Q: The target is the DUF3597 domain-containing protein, possibly just one domain of it: MTDKQPNLGIDGYPRKKQDDEKISQDVLALFNTPSGQEVLKYLRSITIDVISGANISDNELRHLEGQRYLVALIIRRMNHATSIKSKDNE

The starting antibody Fv, numbered sequentially along each chain, is: VH: QVQLQESGPGLVKPSQTLSLSCTVSGGSVTAVGYYWSWIRQYPGKGLEWIGYIYLSAVILYNPSLKSRITISQHTSENQFSLKLNSVTVADTAVYYCARGGFPFRSPEGLSIWGQGTMVTVSS VL: QSVLTQPPSASGSPGQSVTISCTGTSSDGGKLTLVSWYQHHPGKAPKLIISEASKRPSGVPDRFSGSKSGNTASLTVSGLQAEDEAEYYCSSRGARIAEVFGGGTKLTVL

Modelled complex:
């Protein structure tokens, strides 16, 4: 109860379960295409996989963290959709 | 409210795999805005960050350990875990799990820690 | 060598102020970013006492203060009390979203 919010989607916004799952399915359907995979690779290369070495400020690092977090949500949505499909096939 | 507890074997033989779990209570391992970390302290020395995971999707590792570590989230058990392969005596340490907040959560940094679990690597 | 340099020890008498420094020496840029300070009493979990170089999380006494100038962060403990005897670690999130810890400072209350 303490850290949980009723009816939150996996992105932290209020969502019905069916709506939350639909978002994940749409995200997976888009990014599971050849061009979607190339776009995701590109987004990762400029966010999650960036290893910045020099002279980054606190605000620049927070900005990068925000960008990384958004790309990470895409990956979370894809994993969520895959999880739904696995449960249906078991 | 949110509490973390490490669990795992206290003794591991050299060349084996160290496996630890961190159980989250009073909150969810899937909570948005947090990252879940492993840190260790070698006897008589300071703290060393091992790695973290967030959103069950993104994992960062300390480069010095990257080839040997795996960090995972286990939603059904409300846990996250650490595996460290091919251990040596140098991996003897107190291992902590901790939760950190991203900038849109306050406070930033590792605000919640487990009590730690001693792991000895010895024949 | 630690990427973040702290003095190995510091001391003060009750009621005095003690300042602990943390200087970045990383080959990965050396600049301190998103600095935090942790208090660690032996046998207990570390406790976050300063975040964002100077902010106190809820429940941390106002006698703990932090600042950063250039590549050096400072933790000041004013009105020193016996319970402040502990190890103190600075941390930075350096060039990537990773906690890098200083070597620690053992604070003794005389």
């Amino acid at each position: 109860m303490t850290d949980k919010q009723p009816n939150l989607g996996i992105d932290g916004y209020p969502r019905k379960k069916q709506d939350d799952e639909k978002i994940s399915q749409d995200v997976l359907a888009l990014f599971n295409t050849p061009s979607g995979q190339e776009v995701l690779k590109y987004l990762r290369s400029i966010t999650i996989d960036v290893i910045s070495g020099a002279n980054i400020s606190d605000n620049e690092l927070r900005h990068l963290e925000g960008q990384r977090y958004l790309v990470a949500l895409i990956i979370r949505r894809m994993n969520h959709a895959t999880s739904i499909k696995s449960k249906d096939n078991e | 409210q949110v509490q973390l507890q490490e669990s795992g074997p206290g003794l591991v033989k050299p060349s084996q795999t160290l496996s630890l779990s961190c159980t989250v209570s009073g909150g969810s391992v899937t909570a948005v805005g947090y990252y879940w970390s492993w840190i260790r302290q070698y006897p008589g020395k300071g703290l060393e960050w091992i790695g973290y995971i967030y959103l069950s999707a993104v994992i960062l590792y300390n480069p010095s350990l990257k080839s040997r570590i795996t960090i995972s989230q286990h939603t059904s058990e409300n846990q996250f875990s650490l595996k460290l392969n091919s251990v040596t005596v140098a991996d003897t340490a107190v291992y902590y799990c901790a939760r950190g907040g991203f900038p849109f959560r306050s406070p930033e940094g590792l605000s919640i820690w487990g009590q730690g679990t001693m792991v000895t690597v010895s024949s | 060598q630690s990427v973040l340099t702290q003095p190995p020890s510091a001391s003060g008498s009750p009621g005095q102020s003690v300042t602990i420094s943390c200087t970045g020496t990383s080959s990965d840029g050396g600049k301190l970013t998103l600095v935090s300070w942790y208090q660690h009493h032996p046998g207990k979990a570390p406790k976050l006492i300063i975040s964002e170089a100077s902010k106190r999380p809820s429940g941390v006494p106002d006698r703990f203060s932090g600042s950063k100038s250039g590549n050096t962060a400072s933790l000041t403990v004013s009105g020193l009390q016996a319970e402040d005897e502990a190890e103190y670690y600075c941390s930075s999130r350096g060039a990537r979203i990773a906690e890098v810890f200083g070597g620690g400072t053992k604070l003794t209350v005389l």

A: Every structure and every change in binding here comes from prediction, not measurement.

Q: Is predicted binding worse or better with light-chain R96K?

A: Neither, so the starting design remains the baseline. In CDR-L3, arginine and lysine both lie against target I51, suggesting that either long side chain can supply this nonpolar contact.

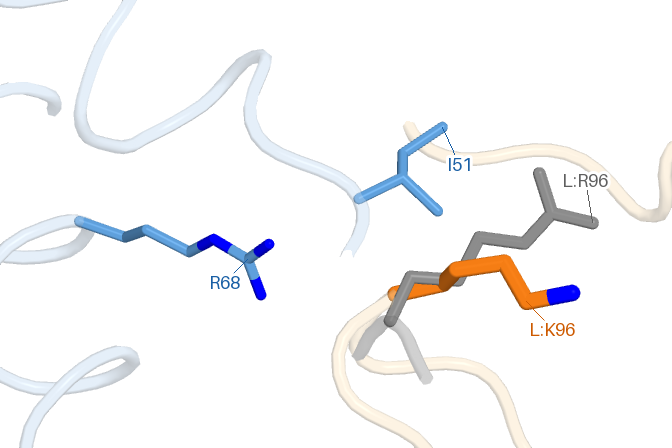
Light-chain R96K near target I51 and R68, with the old side chain gray, the new one orange and target residues blue. These views use one predicted model apiece and draw its polar contacts as dashes; the text counts only contacts that most of the models share.

Q: Is heavy-chain V32P with E108Y a predicted improvement or regression?

A: Neither; it performs on par and is not kept. In CDR-H1, proline retains valine's contact with target G12 but loses D11 and Y69. In CDR-H3, tyrosine gives up the salt bridge to target R62. Light-chain A95 gains a backbone hydrogen bond to target S52, which may compensate.

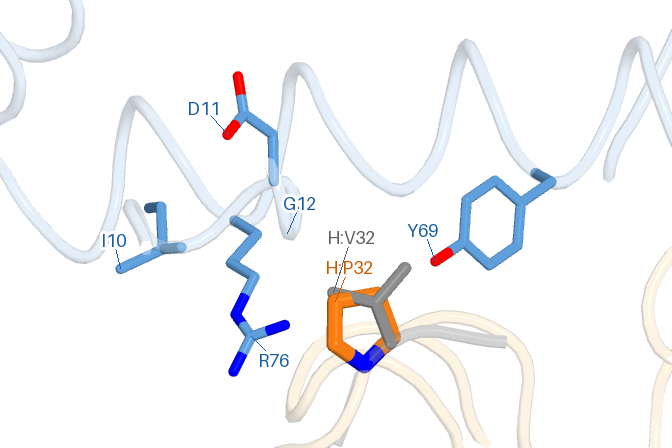
Heavy-chain V32P with target I10, D11, G12, Y69 and R76.

Q: Would heavy-chain L55R with light-chain K31F be expected to bind better or worse?

A: Far worse, and the complex cannot be placed reliably. L55 in CDR-H2 had nestled among target Y69, A72, L73 and R76, while K31 in CDR-L1 touched target N55. Arginine plausibly suits that largely nonpolar patch poorly, especially beside R76, but either substitution could be responsible.

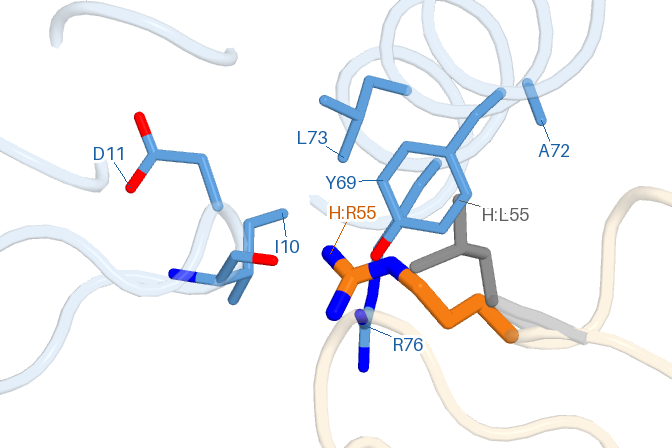
Heavy-chain L55R overlaid on the baseline pose, with target I10, D11, Y69, A72, L73 and R76.

Q: Is the interaction likely to be reinforced by light-chain L32M with L34M?

A: No, it is likely left as is, and the baseline stands. Both sit in CDR-L1, where position 32 only grazes target D58 either way. M34 preserves leucine's backbone hydrogen bond to D58 and its packing on target D58, L61 and R62, as might be expected of a flexible, similarly sized hydrophobe.

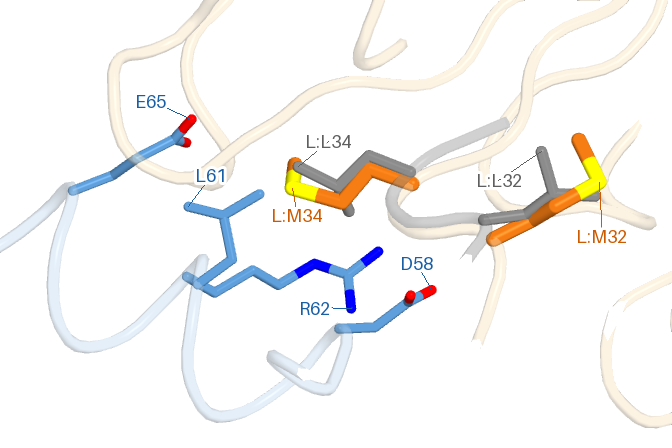
Light-chain L32M and L34M with target D58, L61, R62 and E65.

Q: Would heavy-chain L55V with light-chain L34E hurt the predicted grip?

A: Yes, severely, leaving no dependable pose. Valine shortens the side chain that reached target Y69, A72, L73 and R76, and glutamate puts a charge where leucine met target L61. Both could damage packing, but this step cannot separate them.

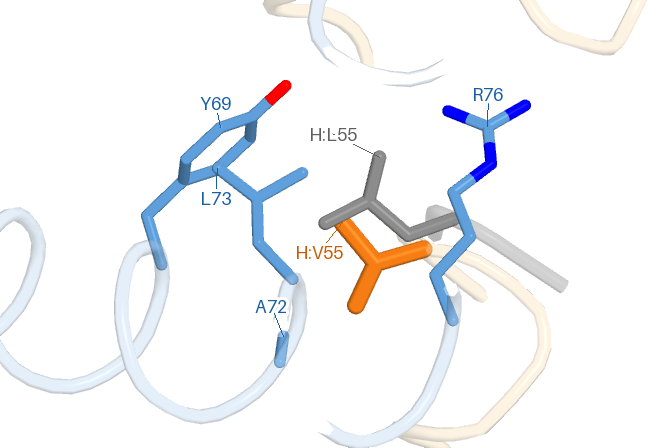
Heavy-chain L55V overlaid on the baseline pose, with target Y69, A72, L73 and R76.

Q: Predicted gain, loss or no change from heavy-chain R99D with P103K?

A: A large loss, with the binder's position uncertain. In CDR-H3, R99 had no lasting target contact, while P103 rested on target R62. Lysine might repel that arginine, or either substitution might reshape the loop.

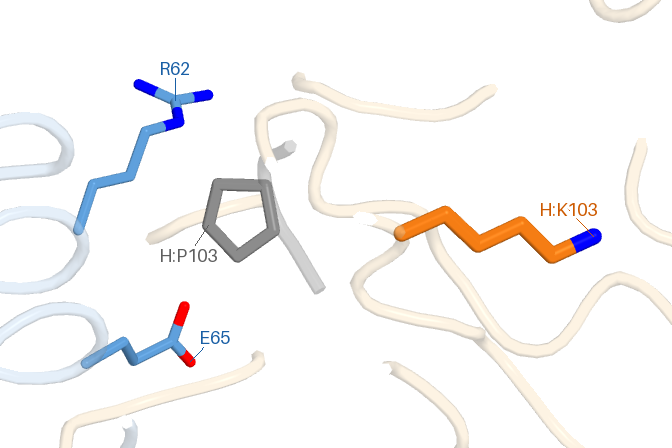
Heavy-chain P103K overlaid on the baseline pose, with target R62 and E65.

Q: Is modelled binding worse or better with light-chain K31R and L34Y?

A: Much worse, and no trustworthy arrangement emerges. Arginine keeps the charge of the lysine that touched target N55, whereas tyrosine brings a bulky ring to leucine's place against target D58, L61 and R62. Crowding is plausible, though the pairing leaves the cause open.

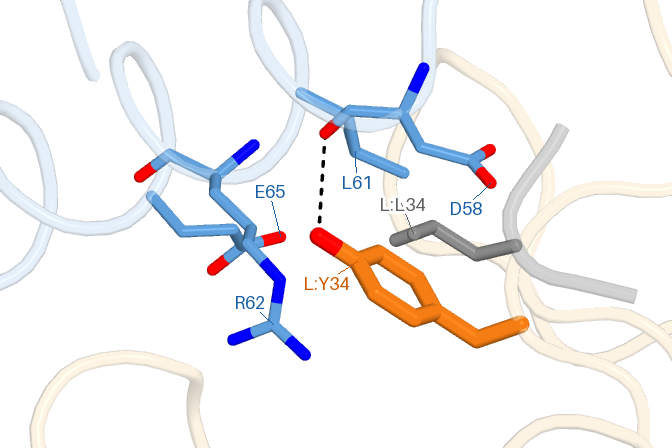
Light-chain L34Y with target D58, L61, R62 and E65.

Q: Is heavy-chain Y54L a predicted improvement or regression?

A: A large improvement, and it becomes the baseline. This CDR-H2 leucine packs on target Y69 and A72, just as tyrosine did, and heavy-chain F102 now also reaches target E65. The smaller side chain may let the neighbouring loops settle against the helix, although the contacts alone hardly explain so big a gain.

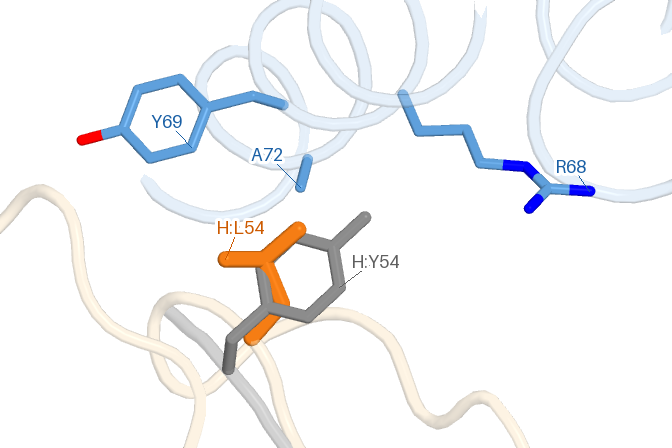
Heavy-chain Y54L with target R68, Y69 and A72.

Q: Should light-chain A95Y bind better or worse than this baseline in the model?

A: Worse, so alanine stays. In the current baseline, this CDR-L3 residue makes a backbone hydrogen bond to target R68. Tyrosine trades it for packing on target I51 and S52, while light-chain R96 loses I51. Heavy-chain E108 gains packing on target R62, but the ring seems to displace more useful contacts.

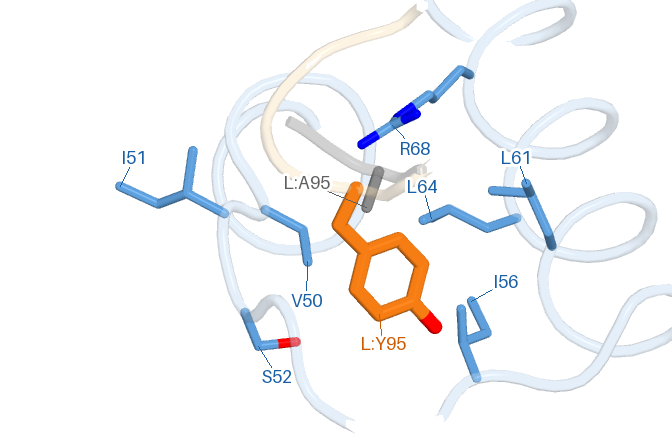
Light-chain A95Y with target V50, I51, S52, I56, L61, L64 and R68.

Q: Is heavy-chain V58M likely to reinforce the interaction?

A: No, it likely undermines it. Valine in CDR-H2 fits against target I48 and A72. Methionine keeps I48 but swaps A72 for R68, and heavy-chain T30 loses its backbone hydrogen bond to target R76. The longer side chain may nudge the heavy chain out of place.

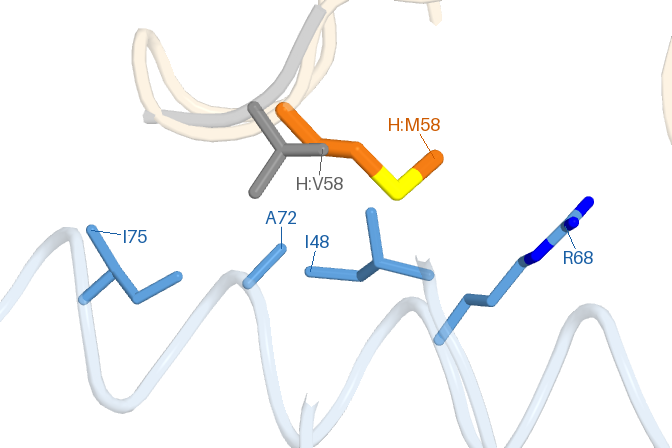
Heavy-chain V58M with target I48, R68, A72 and I75.

Q: Would light-chain L34F hurt the predicted grip?

A: Yes, greatly. Phenylalanine still touches target D58, L61 and R62, but the backbone hydrogen bond to D58 disappears, as does heavy-chain E108's salt bridge to R62. A rigid ring appears to disturb the surrounding polar contacts, which also fits the earlier tyrosine result.

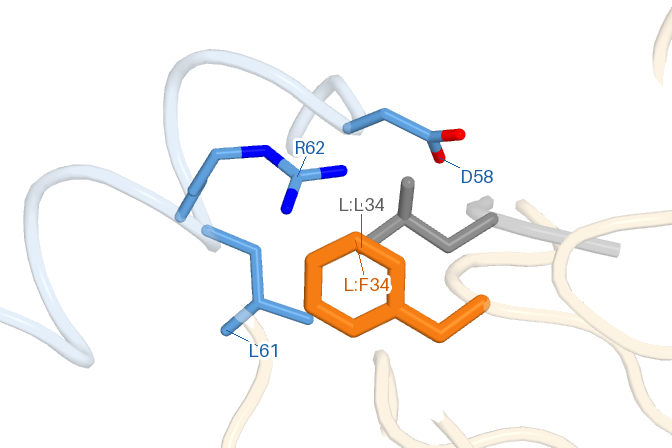
Light-chain L34F with target D58, L61 and R62.

Q: Computed gain, loss or no change from heavy-chain T30S with S56D?

A: A gain, and both join the baseline. In CDR-H1, serine preserves the backbone hydrogen bond to target R76. In CDR-H2, S56 only brushed target R76 and N79, whereas D56 forms a backbone hydrogen bond to N79, and heavy-chain A57 adds contact with target A72. A negative charge may suit the neighbourhood of R76, but neither substitution can be credited alone.

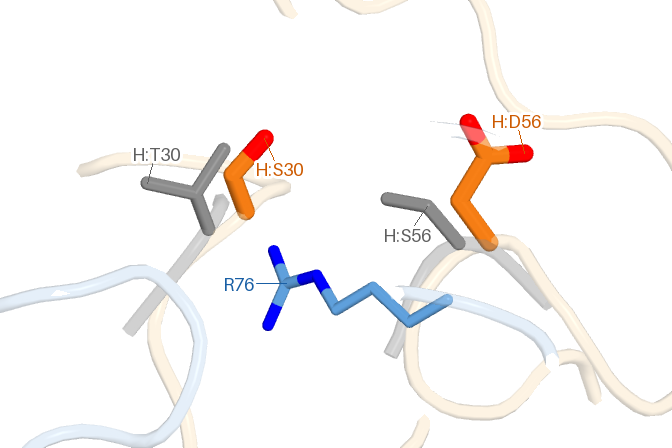
Heavy-chain T30S and S56D with target R76.

Q: Is predicted binding worse or better with heavy-chain L55A?

A: Worse. Alanine keeps target A72 but no longer reaches Y69, L73 or R76, and heavy-chain A57 loses A72. Heavy-chain V32 gains target Y69 and light-chain K68 forms a salt bridge with target D58, yet these apparently cannot replace leucine's coverage of the patch.

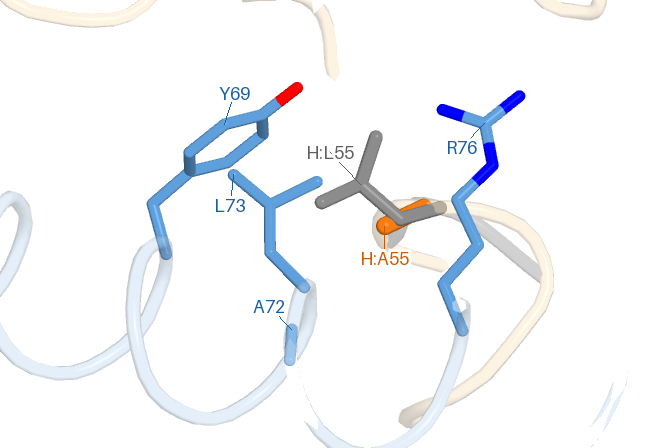
Heavy-chain L55A with target Y69, A72, L73 and R76.

Q: Is heavy-chain F102M with light-chain L34S a modelled improvement or regression?

A: A regression. Methionine keeps phenylalanine's contacts with target E65 and Y69, but the rest of CDR-H3 shifts: P103 gains E65, F104 moves from Y69 to R62, and R105 meets Y69. Serine loses target L61 and the hydrogen bond to D58, only skimming D58 and R62. Light-chain A95 also loses its bond to target R68. Serine may be too small, though its share of the loss is unknown.

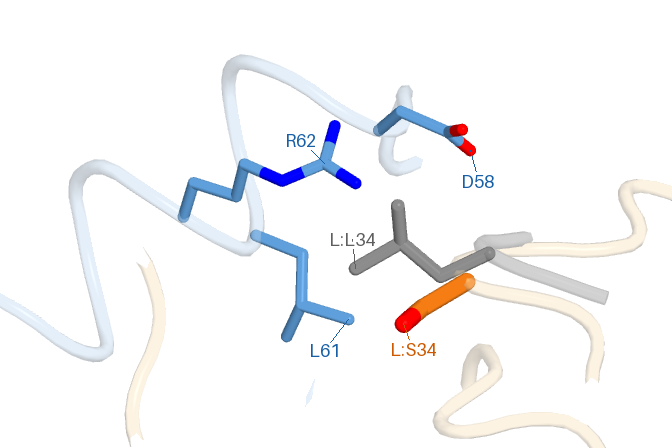
Light-chain L34S with target D58, L61 and R62.

Q: Would heavy-chain L55Y with light-chain E52W be expected to bind better or worse?

A: Far worse, with no convincing binding position. Tyrosine may overfill leucine's site by target A72 and L73, while tryptophan in CDR-L2 cannot make glutamate's salt bridge to target R62. Either could contribute.

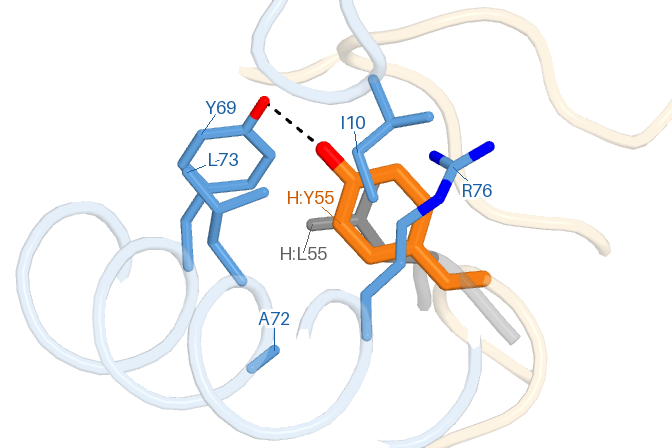
Heavy-chain L55Y with target I10, Y69, A72, L73 and R76.

Q: Is the interaction likely to be reinforced by light-chain L34E alone?

A: No, it is likely undermined. Glutamate keeps the backbone bond to target D58 and contact with L61 and R62, but stops packing on D58. It even forms a salt bridge with R62, as light-chain K68 does with D58. Partly burying a charge near the acidic D58 may cost more than those bridges return.

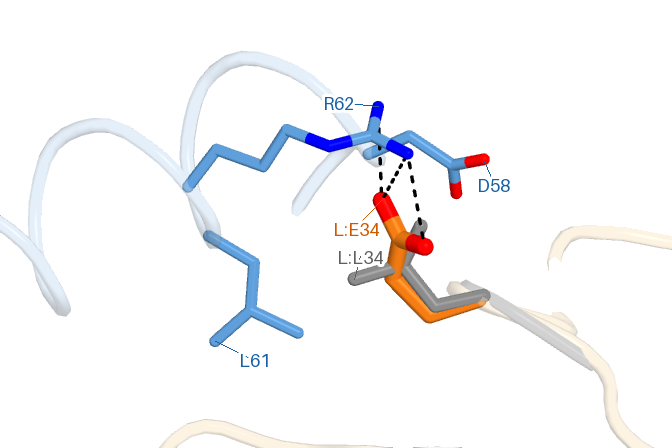
Light-chain L34E with target D58, L61 and R62.

Q: Which design comes out best overall?

A: The one carrying heavy-chain T30S, Y54L and S56D. It is predicted to bind far better than the start, with moderate confidence in its interface: VH: QVQLQESGPGLVKPSQTLSLSCTVSGGSVSAVGYYWSWIRQYPGKGLEWIGYILLDAVILYNPSLKSRITISQHTSENQFSLKLNSVTVADTAVYYCARGGFPFRSPEGLSIWGQGTMVTVSS VL: QSVLTQPPSASGSPGQSVTISCTGTSSDGGKLTLVSWYQHHPGKAPKLIISEASKRPSGVPDRFSGSKSGNTASLTVSGLQAEDEAEYYCSSRGARIAEVFGGGTKLTVL

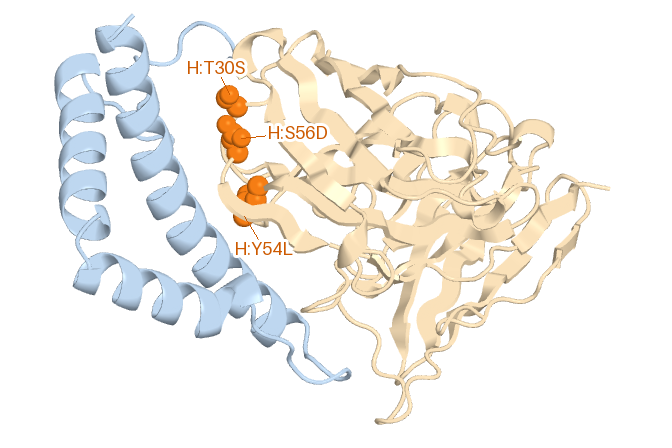
The whole final complex, with the target pale blue, the binder pale orange and side chains that differ from the start as orange spheres.

Q: What does this target want from a binder?

A: The predictions favor compact aliphatic side chains against the helical face around target Y69, A72 and L73: leucine at heavy-chain 54 and 55, and valine at 58. Heavy-chain S30 and D56, favored as a pair, make backbone bonds to target R76 and N79.

Around target D58, L61 and R62, they favor leucine at light-chain 34, with methionine apparently tolerated, and alanine at light-chain 95 preserves the backbone bond to target R68. The best design also retains salt bridges from light-chain E52 and heavy-chain E108 to target R62, and from light-chain R93 to target E65, though none was changed alone.

They disfavor rings or a negative charge at light-chain 34, shrinking heavy-chain 55, and adding bulk at heavy-chain 58 or light-chain 95. A new contact is of little use if it unsettles the existing fit.